# Single substitutions in a nanobody directed at oxidized purine nucleoside triphosphate hydrolase

Target, the hydrolase from Candidatus Campbellbacteria (possibly one domain of it): MDENETFVEGVCCFFNCGFKTILAKKTRKIGAGLWNGYGGKKEGDETPEETCIRELYTEAGVWIIPKHLKKVGEIYFHNMKNGRTVFTFKVHIFFVIQWGGEVTESEEMATPTEFLKDNLPYDEMMPADAEWLPFIMRGEKIVAHVFQDIENNIKTGATIVETVESFEKAC

Starting nanobody: EVQLVESGGGLVQAGESLRLSCAASGSLPDDAQFGWYRQPPGKQREGVAAILTERVIEYAESVKGRFAISKANAKNTVYLQMNSLRPEDTAVYYCKVYDQDVDYWGQGTQVTVSS

Predicted starting complex, target first:
Amino acid sequence: MDENETFVEGVCCFFNCGFKTILAKKTRKIGAGLWNGYGGKKEGDETPEETCIRELYTEAGVWIIPKHLKKVGEIYFHNMKNGRTVFTFKVHIFFVIQWGGEVTESEEMATPTEFLKDNLPYDEMMPADAEWLPFIMRGEKIVAHVFQDIENNIKTGATIVETVESFEKAC
Amino acid sequence: EVQLVESGGGLVQAGESLRLSCAASGSLPDDAQFGWYRQPPGKQREGVAAILTERVIEYAESVKGRFAISKANAKNTVYLQMNSLRPEDTAVYYCKVYDQDVDYWGQGTQVTVSS
């Protein structure tokens, strides 16, 4: 837990269906009415992988274990008010490479739909998604920083994207 | 190869309790996941409860606070304690085990809750 800035952690997971992925429309909370991957905030002492496991079960009706996840990103959403960061939402991005069961509609995630990875519906997604998702969909691993207004999620600064080789820290 | 045998179903009055058991034959890995589904009359099968990790346990909203899933690792057995049963809990209840790449399902046990 970082000392000077409120730090919230969560995950966002994308099904890997070869050239396609599955998105669903969020029914509530930030991004309601927009297409998104599956995920949410960490609860308790969950690892990011455990958060994915829970969220995919509750939101998509599928079963996964940690080895079915491939980490592909860390996105820092800096939520700004009056030129200051109020809180940062760190989101771990995973591809889901294998799963049990069939993707189904849930109360929180409606209308699961396949999209081509190179033709996602960015005009119906969160404003910054077009700036980092294409890297991931092309198979790159990234760390990104998004600067957005806390009230309406409109960008307040340039998105920074860096391609990385791994997410392990140096010794 | 895993086989699942459910037991503990039956006919009960509204407000009563039942405890379902699901015994797994065969060897399961430590990361196997366990759950209960149900199929109400004329409806599709729906998730009821799941143990996804030792820390991640999930329930359908309609059963939270009334049902409890648990497991006895030494007996290779998962349980569903069903309290405060309602007529709408009437269904065939199925045990599920997810063992990495494979879904295993039991044959189902009937639970009927009369008013």

The site comprised helical target residues, including Glu50, Ile53, Arg54, Tyr57, Thr58 and His68, and loop residues, including Asp45, Trp63 to Ile65 and Gln98 to Gly101. The nanobody met it with all three CDRs and framework Tyr37. Numbering was sequential along each chain, with no antibody scheme applied.

All structures, and all verdicts on whether binding rose, fell or held steady, came from calculation rather than experiment. Each round made one substitution in the current lead, initially the starting nanobody.

## Round 1: L52T

Threonine replaced CDR2 Leu52, which lay against target Ile53, Tyr57 and Trp63. The substitution was predicted to impair binding severely, and no reliable pose emerged. A shorter, more polar side chain probably fitted this hydrophobic patch poorly.

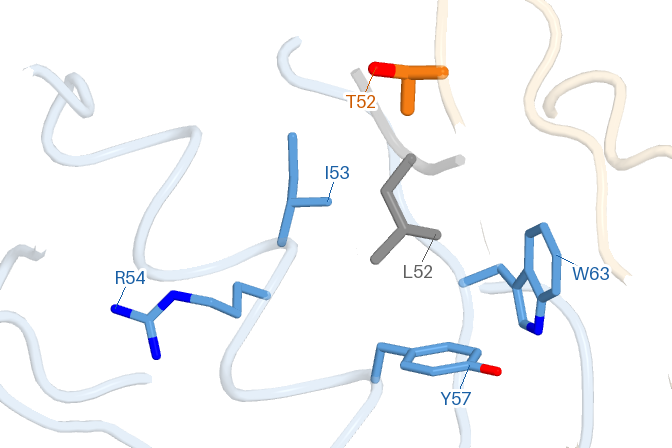
L52T overlaid on the earlier pose, with the old side chain in gray, the new in orange, and target Ile53, Arg54, Tyr57 and Trp63 in blue. Throughout, dashed lines are the polar contacts of just the one model drawn; some don't hold up in repeat predictions, and the text doesn't count them.

## Round 2: Y98S

CDR3 Tyr98, changed here to serine, touched target Trp63, His68 and Gly100 and hydrogen-bonded to the Gly100 backbone. The change was predicted to be harmless, but did not displace the current lead. Serine kept only the Trp63 contact. New packing by nanobody Arg55, Val56 and Gln100, against target Glu50, Ile53 and His68 respectively, may have compensated.

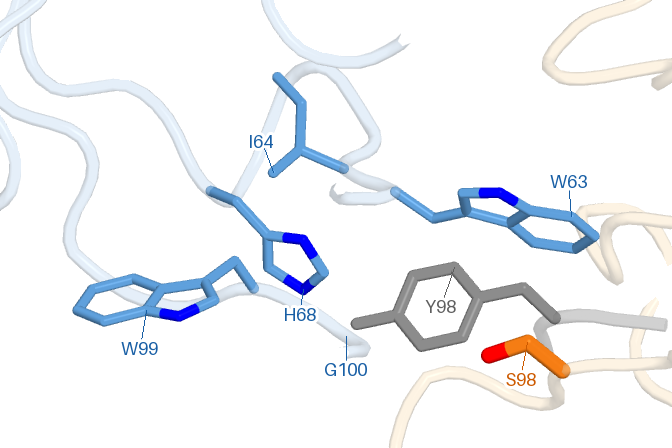
Y98S with target Trp63, Ile64, His68, Trp99 and Gly100.

## Round 3: L52V

Valine was next tried in place of nanobody Leu52, beside target Ile53, Tyr57 and Trp63. The calculation strongly disfavored it and could not place the nanobody with confidence. Since valine is nonpolar, hydrophobicity alone seemed insufficient, and leucine's reach and shape probably mattered.

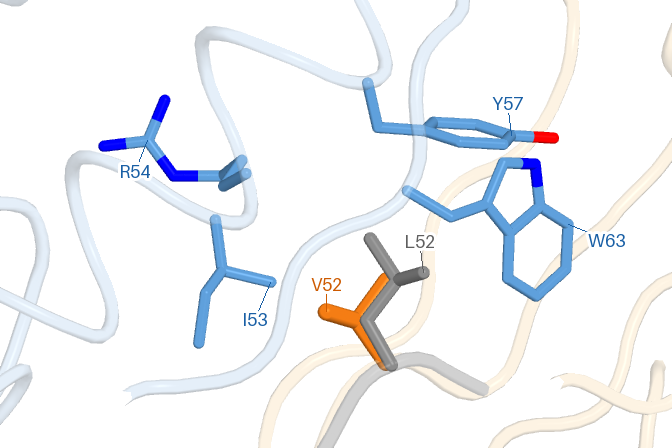
L52V overlaid on the earlier pose, with target Ile53, Arg54, Tyr57 and Trp63.

## Round 4: F34Y

This substitution added a hydroxyl to CDR1 Phe34, which only grazed target Trp63. It was predicted to improve binding, and the variant became the current lead. Tyr34 remained marginal to the interface, but nanobody Arg55, Tyr98 and Asp103 gained packing against target Glu50, Trp99 and Gly100 respectively. Any benefit was therefore probably indirect.

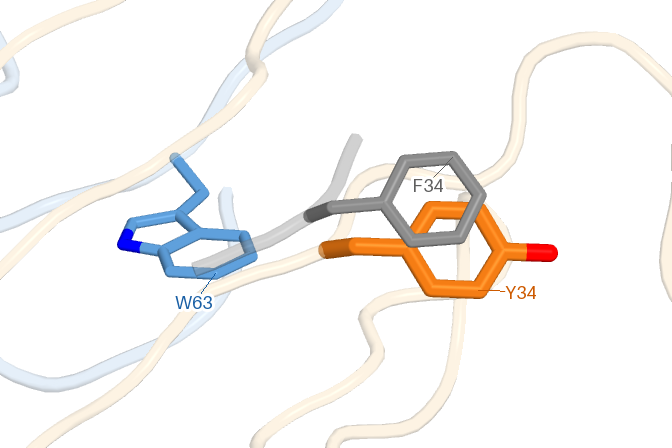
F34Y with target Trp63.

## Round 5: P29A

Alanine replaced CDR1 Pro29, which had no persistent contact with the target. A large boost to binding was predicted, and this variant, retaining Tyr34, became the current lead.

Ala29 made no lasting contact either, but CDR3 contacts shifted. Nanobody Asp101, previously hydrogen-bonded to target Gln98, now packed against it and bonded to target His68, while nanobody Gln100 let go of target Ile65 and Lys67. Proline restricts the backbone, so its removal may have let the loops settle differently.

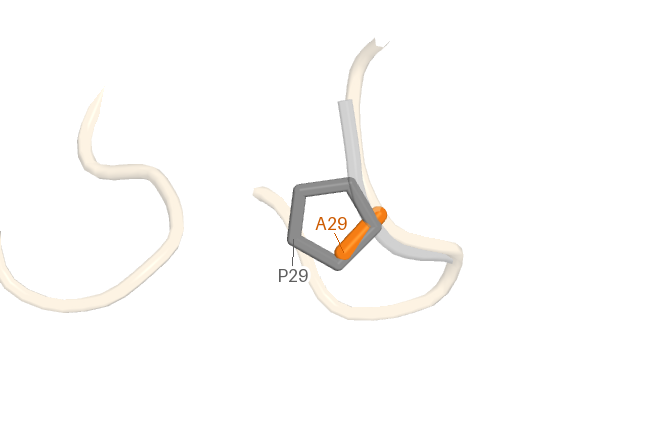
P29A, with no target residue near enough to be drawn.

## Round 6: E58Y

CDR2 Glu58, which rested on target Arg54, Tyr57 and Thr58, was exchanged for tyrosine. The calculation was essentially indifferent, and glutamate stayed. Tyr58 touched Tyr57 and Thr58 but not Arg54, and nanobody Ala50 lost contact with target Trp63. A negative charge here appeared dispensable, despite the nearby arginine.

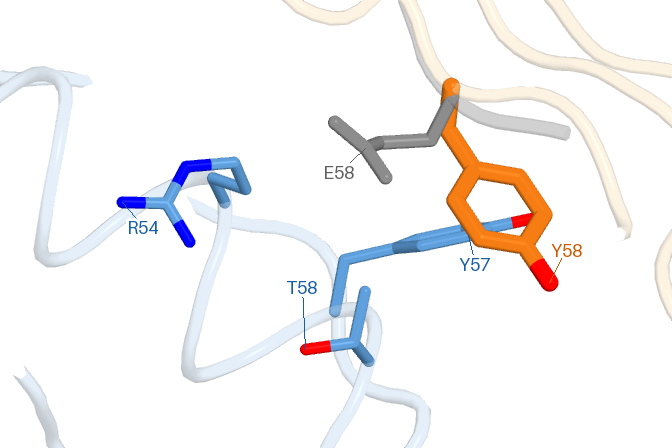
E58Y with target Arg54, Tyr57 and Thr58.

## Round 7: D101F

Phenylalanine took the place of CDR3 Asp101, which hydrogen-bonded to target His68 and packed against target Gln98. This was predicted to destabilize the complex. The ring touched both residues, but the hydrogen bond was gone, suggesting that nonpolar contact could not replace it.

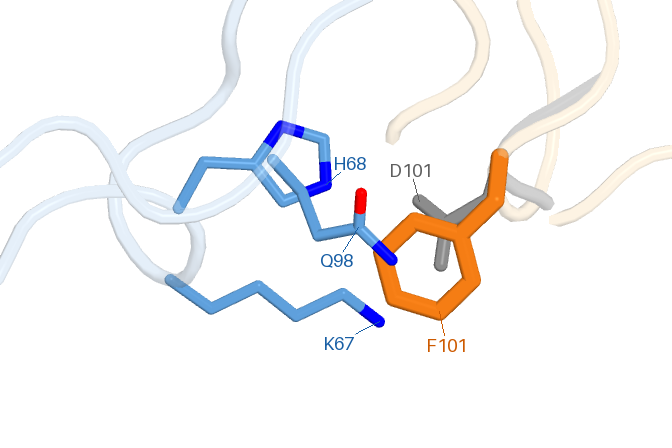
D101F with target Lys67, His68 and Gln98.

## Round 8: D101N

The same nanobody aspartate, partner to target His68 and Gln98, was changed to asparagine. Predicted binding was about the same, and the current lead stood. The neutral amide preserved both interactions, implying that hydrogen bonding mattered more here than charge.

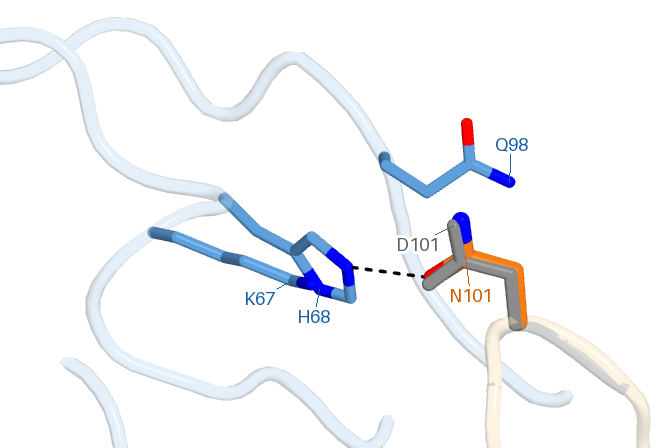
D101N with target Lys67, His68 and Gln98.

## Round 9: G35L

Leucine was introduced at CDR1 Gly35, which made only glancing contact with target Trp63. The substitution was predicted to be very harmful and yielded no dependable pose. Glycine has no side chain, so it may have left room that the tryptophan or neighboring nanobody residues needed.

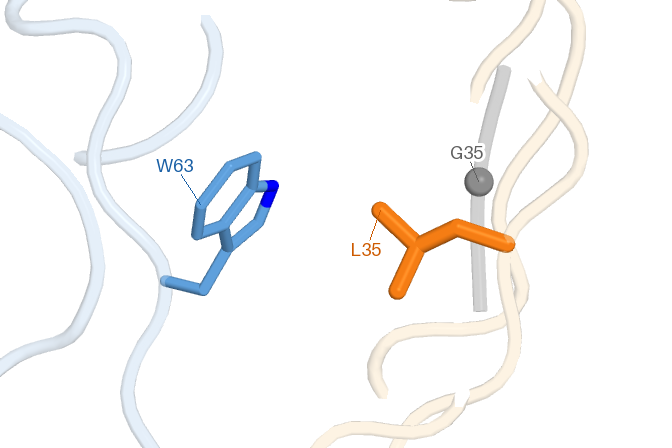
G35L with target Trp63.

## Round 10: A50L

CDR2 Ala50, nestled against target Tyr57 and Trp63, was enlarged to leucine. Binding was predicted to diminish sharply, and the arrangement of the complex became uncertain. The space beside these aromatic rings probably accommodated little more than a methyl group.

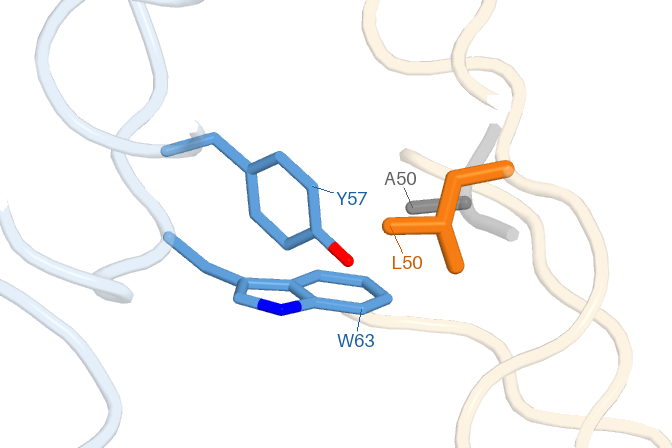
A50L with target Tyr57 and Trp63.

## Round 11: D31L

CDR1 Asp31 just brushed target Ile65 before its replacement by leucine. The calculation disfavored this variant. Leucine likewise hardly reached Ile65, so no substantial hydrophobic contact formed, and the contacts left the decline unexplained.

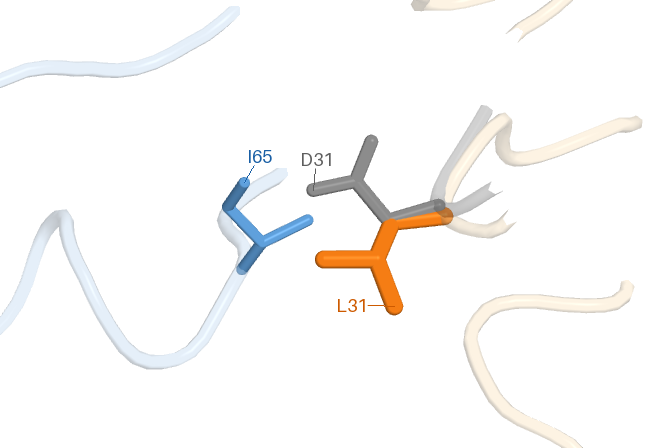
D31L with target Ile65.

## Round 12: Y98T

Threonine replaced nanobody Tyr98, which by then lay against target Trp63, His68, Trp99 and Gly100 and still bonded to the Gly100 backbone. It was predicted to destabilize the complex greatly, with no trustworthy pose. Losing the ring and its hydrogen bond was a plausible cause, but an incomplete one, since serine had been tolerated in the starting nanobody. The different background, or threonine's branching, may have contributed.

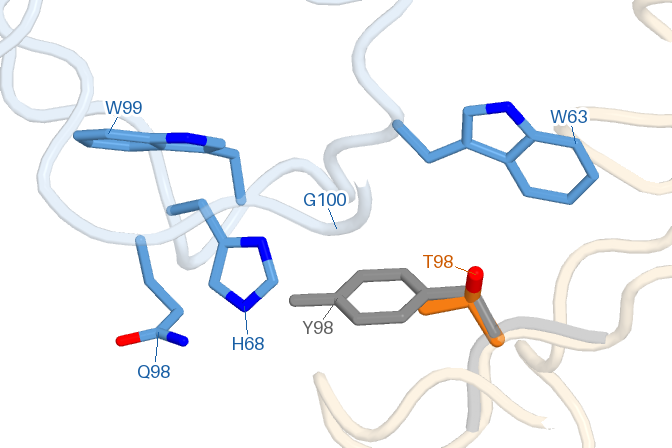
Y98T overlaid on the earlier pose, with target Trp63, His68, Gln98, Trp99 and Gly100.

## Round 13: A50H

Histidine was tried at nanobody Ala50, next to target Tyr57 and Trp63. The calculation weighed heavily against it. His50 kept both contacts and even added a hydrogen bond to Tyr57, so the contacts alone did not account for the result. Taken with leucine, it suggested a cost of bulk that a new bond could not repay.

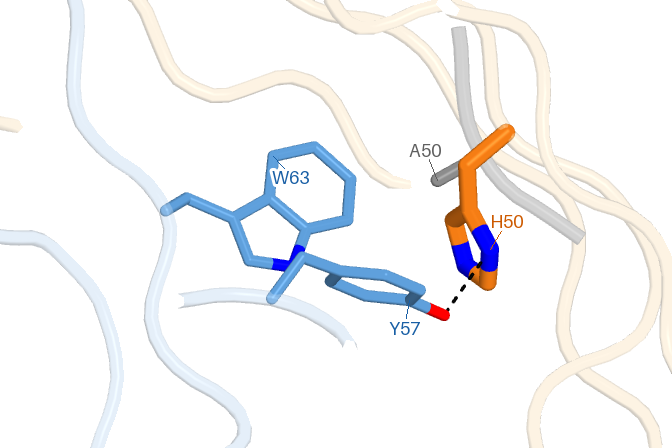
A50H with target Tyr57 and Trp63.

## Round 14: Y98M

Methionine was substituted for nanobody Tyr98, which spanned target Trp63, His68, Trp99 and Gly100. This was predicted to impair binding markedly. Met98 retained only Trp63, without the backbone hydrogen bond, while nanobody Ala50 and Asp103 lost their packing against target Trp63 and Gly100 respectively. Unlike serine earlier, methionine brought no gains elsewhere, which might explain the difference.

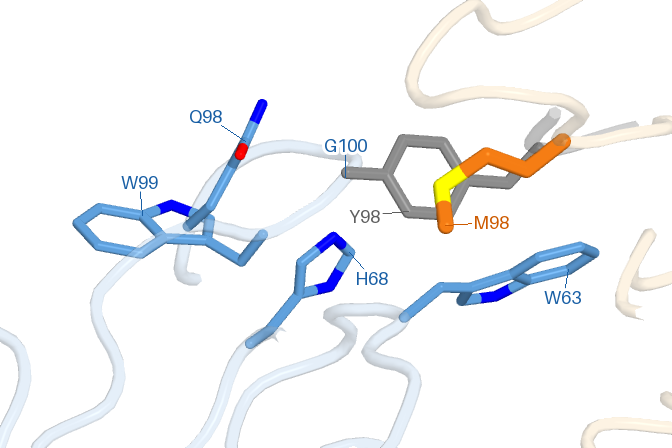
Y98M with target Trp63, His68, Gln98, Trp99 and Gly100.

## Round 15: L52Y

Nanobody Leu52, in contact with target Ile53, Tyr57 and Trp63, was changed to tyrosine. The variant was strongly disfavored by the calculation, which found no convincing pose. With both smaller and larger residues faring badly, the patch appeared to require a close fit to leucine's shape.

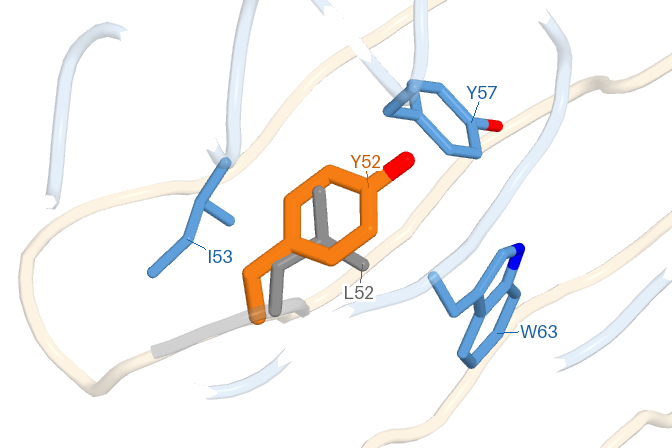
L52Y overlaid on the earlier pose, with target Ile53, Tyr57 and Trp63.

## Round 16: R55K

Lysine replaced CDR2 Arg55, which formed salt bridges with target Asp45 and Glu50, bonded to the Asp45 backbone and packed against Glu50. The exchange was predicted to be harmless, though arginine was retained. Lysine reproduced all these interactions, suggesting that either long, positive side chain suited this acidic patch.

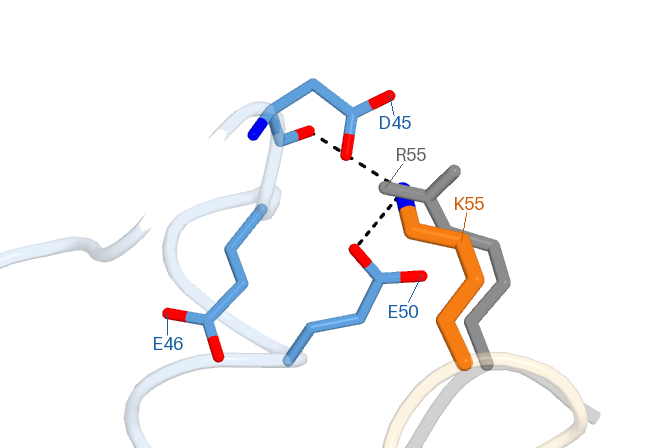
R55K with target Asp45, Glu46 and Glu50.

## Round 17: Y34F

Nanobody Tyr34, at the fringe of target Trp63, was returned to phenylalanine. Predicted binding changed little, and the current lead kept its tyrosine. Phe34 was just as peripheral. The hydroxyl thus seemed unnecessary once Ala29 was present, which tempered the gain seen in round 4.

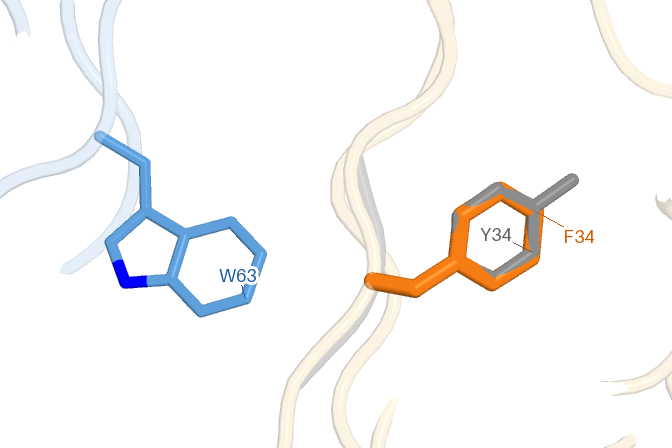
Y34F with target Trp63.

## The resulting design

The best design overall carried F34Y and P29A. It was strongly favored over the start by the calculation, and its interface was predicted with confidence.

Final nanobody: EVQLVESGGGLVQAGESLRLSCAASGSLADDAQYGWYRQPPGKQREGVAAILTERVIEYAESVKGRFAISKANAKNTVYLQMNSLRPEDTAVYYCKVYDQDVDYWGQGTQVTVSS

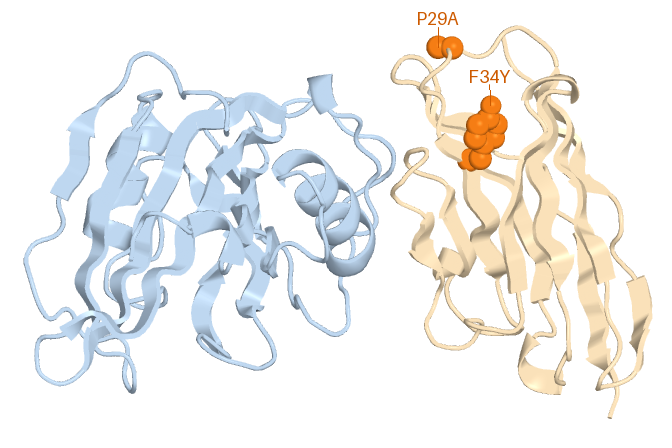
The final complex, with the target in pale blue, the nanobody in pale orange, and the side chains changed by P29A and F34Y as orange spheres.

## What the target wanted from a binder

The predictions favored a close fit around target Trp63 and the adjacent Tyr57 and Ile53. This meant leucine at nanobody position 52, a small alanine at 50 and glycine at 35. Nanobody Gln33, Tyr37 and Lys96 also contacted Trp63, but were never varied.

Around this core, the predictions favored tyrosine at nanobody position 98, reaching the target's Gly100 backbone, although serine was tolerated in the starting design. Position 101 was best served by aspartate or asparagine bonding to target His68. Either arginine or lysine at 55 suited target Asp45 and Glu50, and position 58 accepted glutamate or tyrosine. In CDR1, alanine was much preferred to proline at 29 despite making no stable contact, whereas either phenylalanine or tyrosine then served at 34.

The changes to avoid, according to the predictions, were added bulk at nanobody positions 35 and 50, smaller or larger residues at 52, threonine or methionine at 98, and the hydrophobic replacements tried at 31 and 101.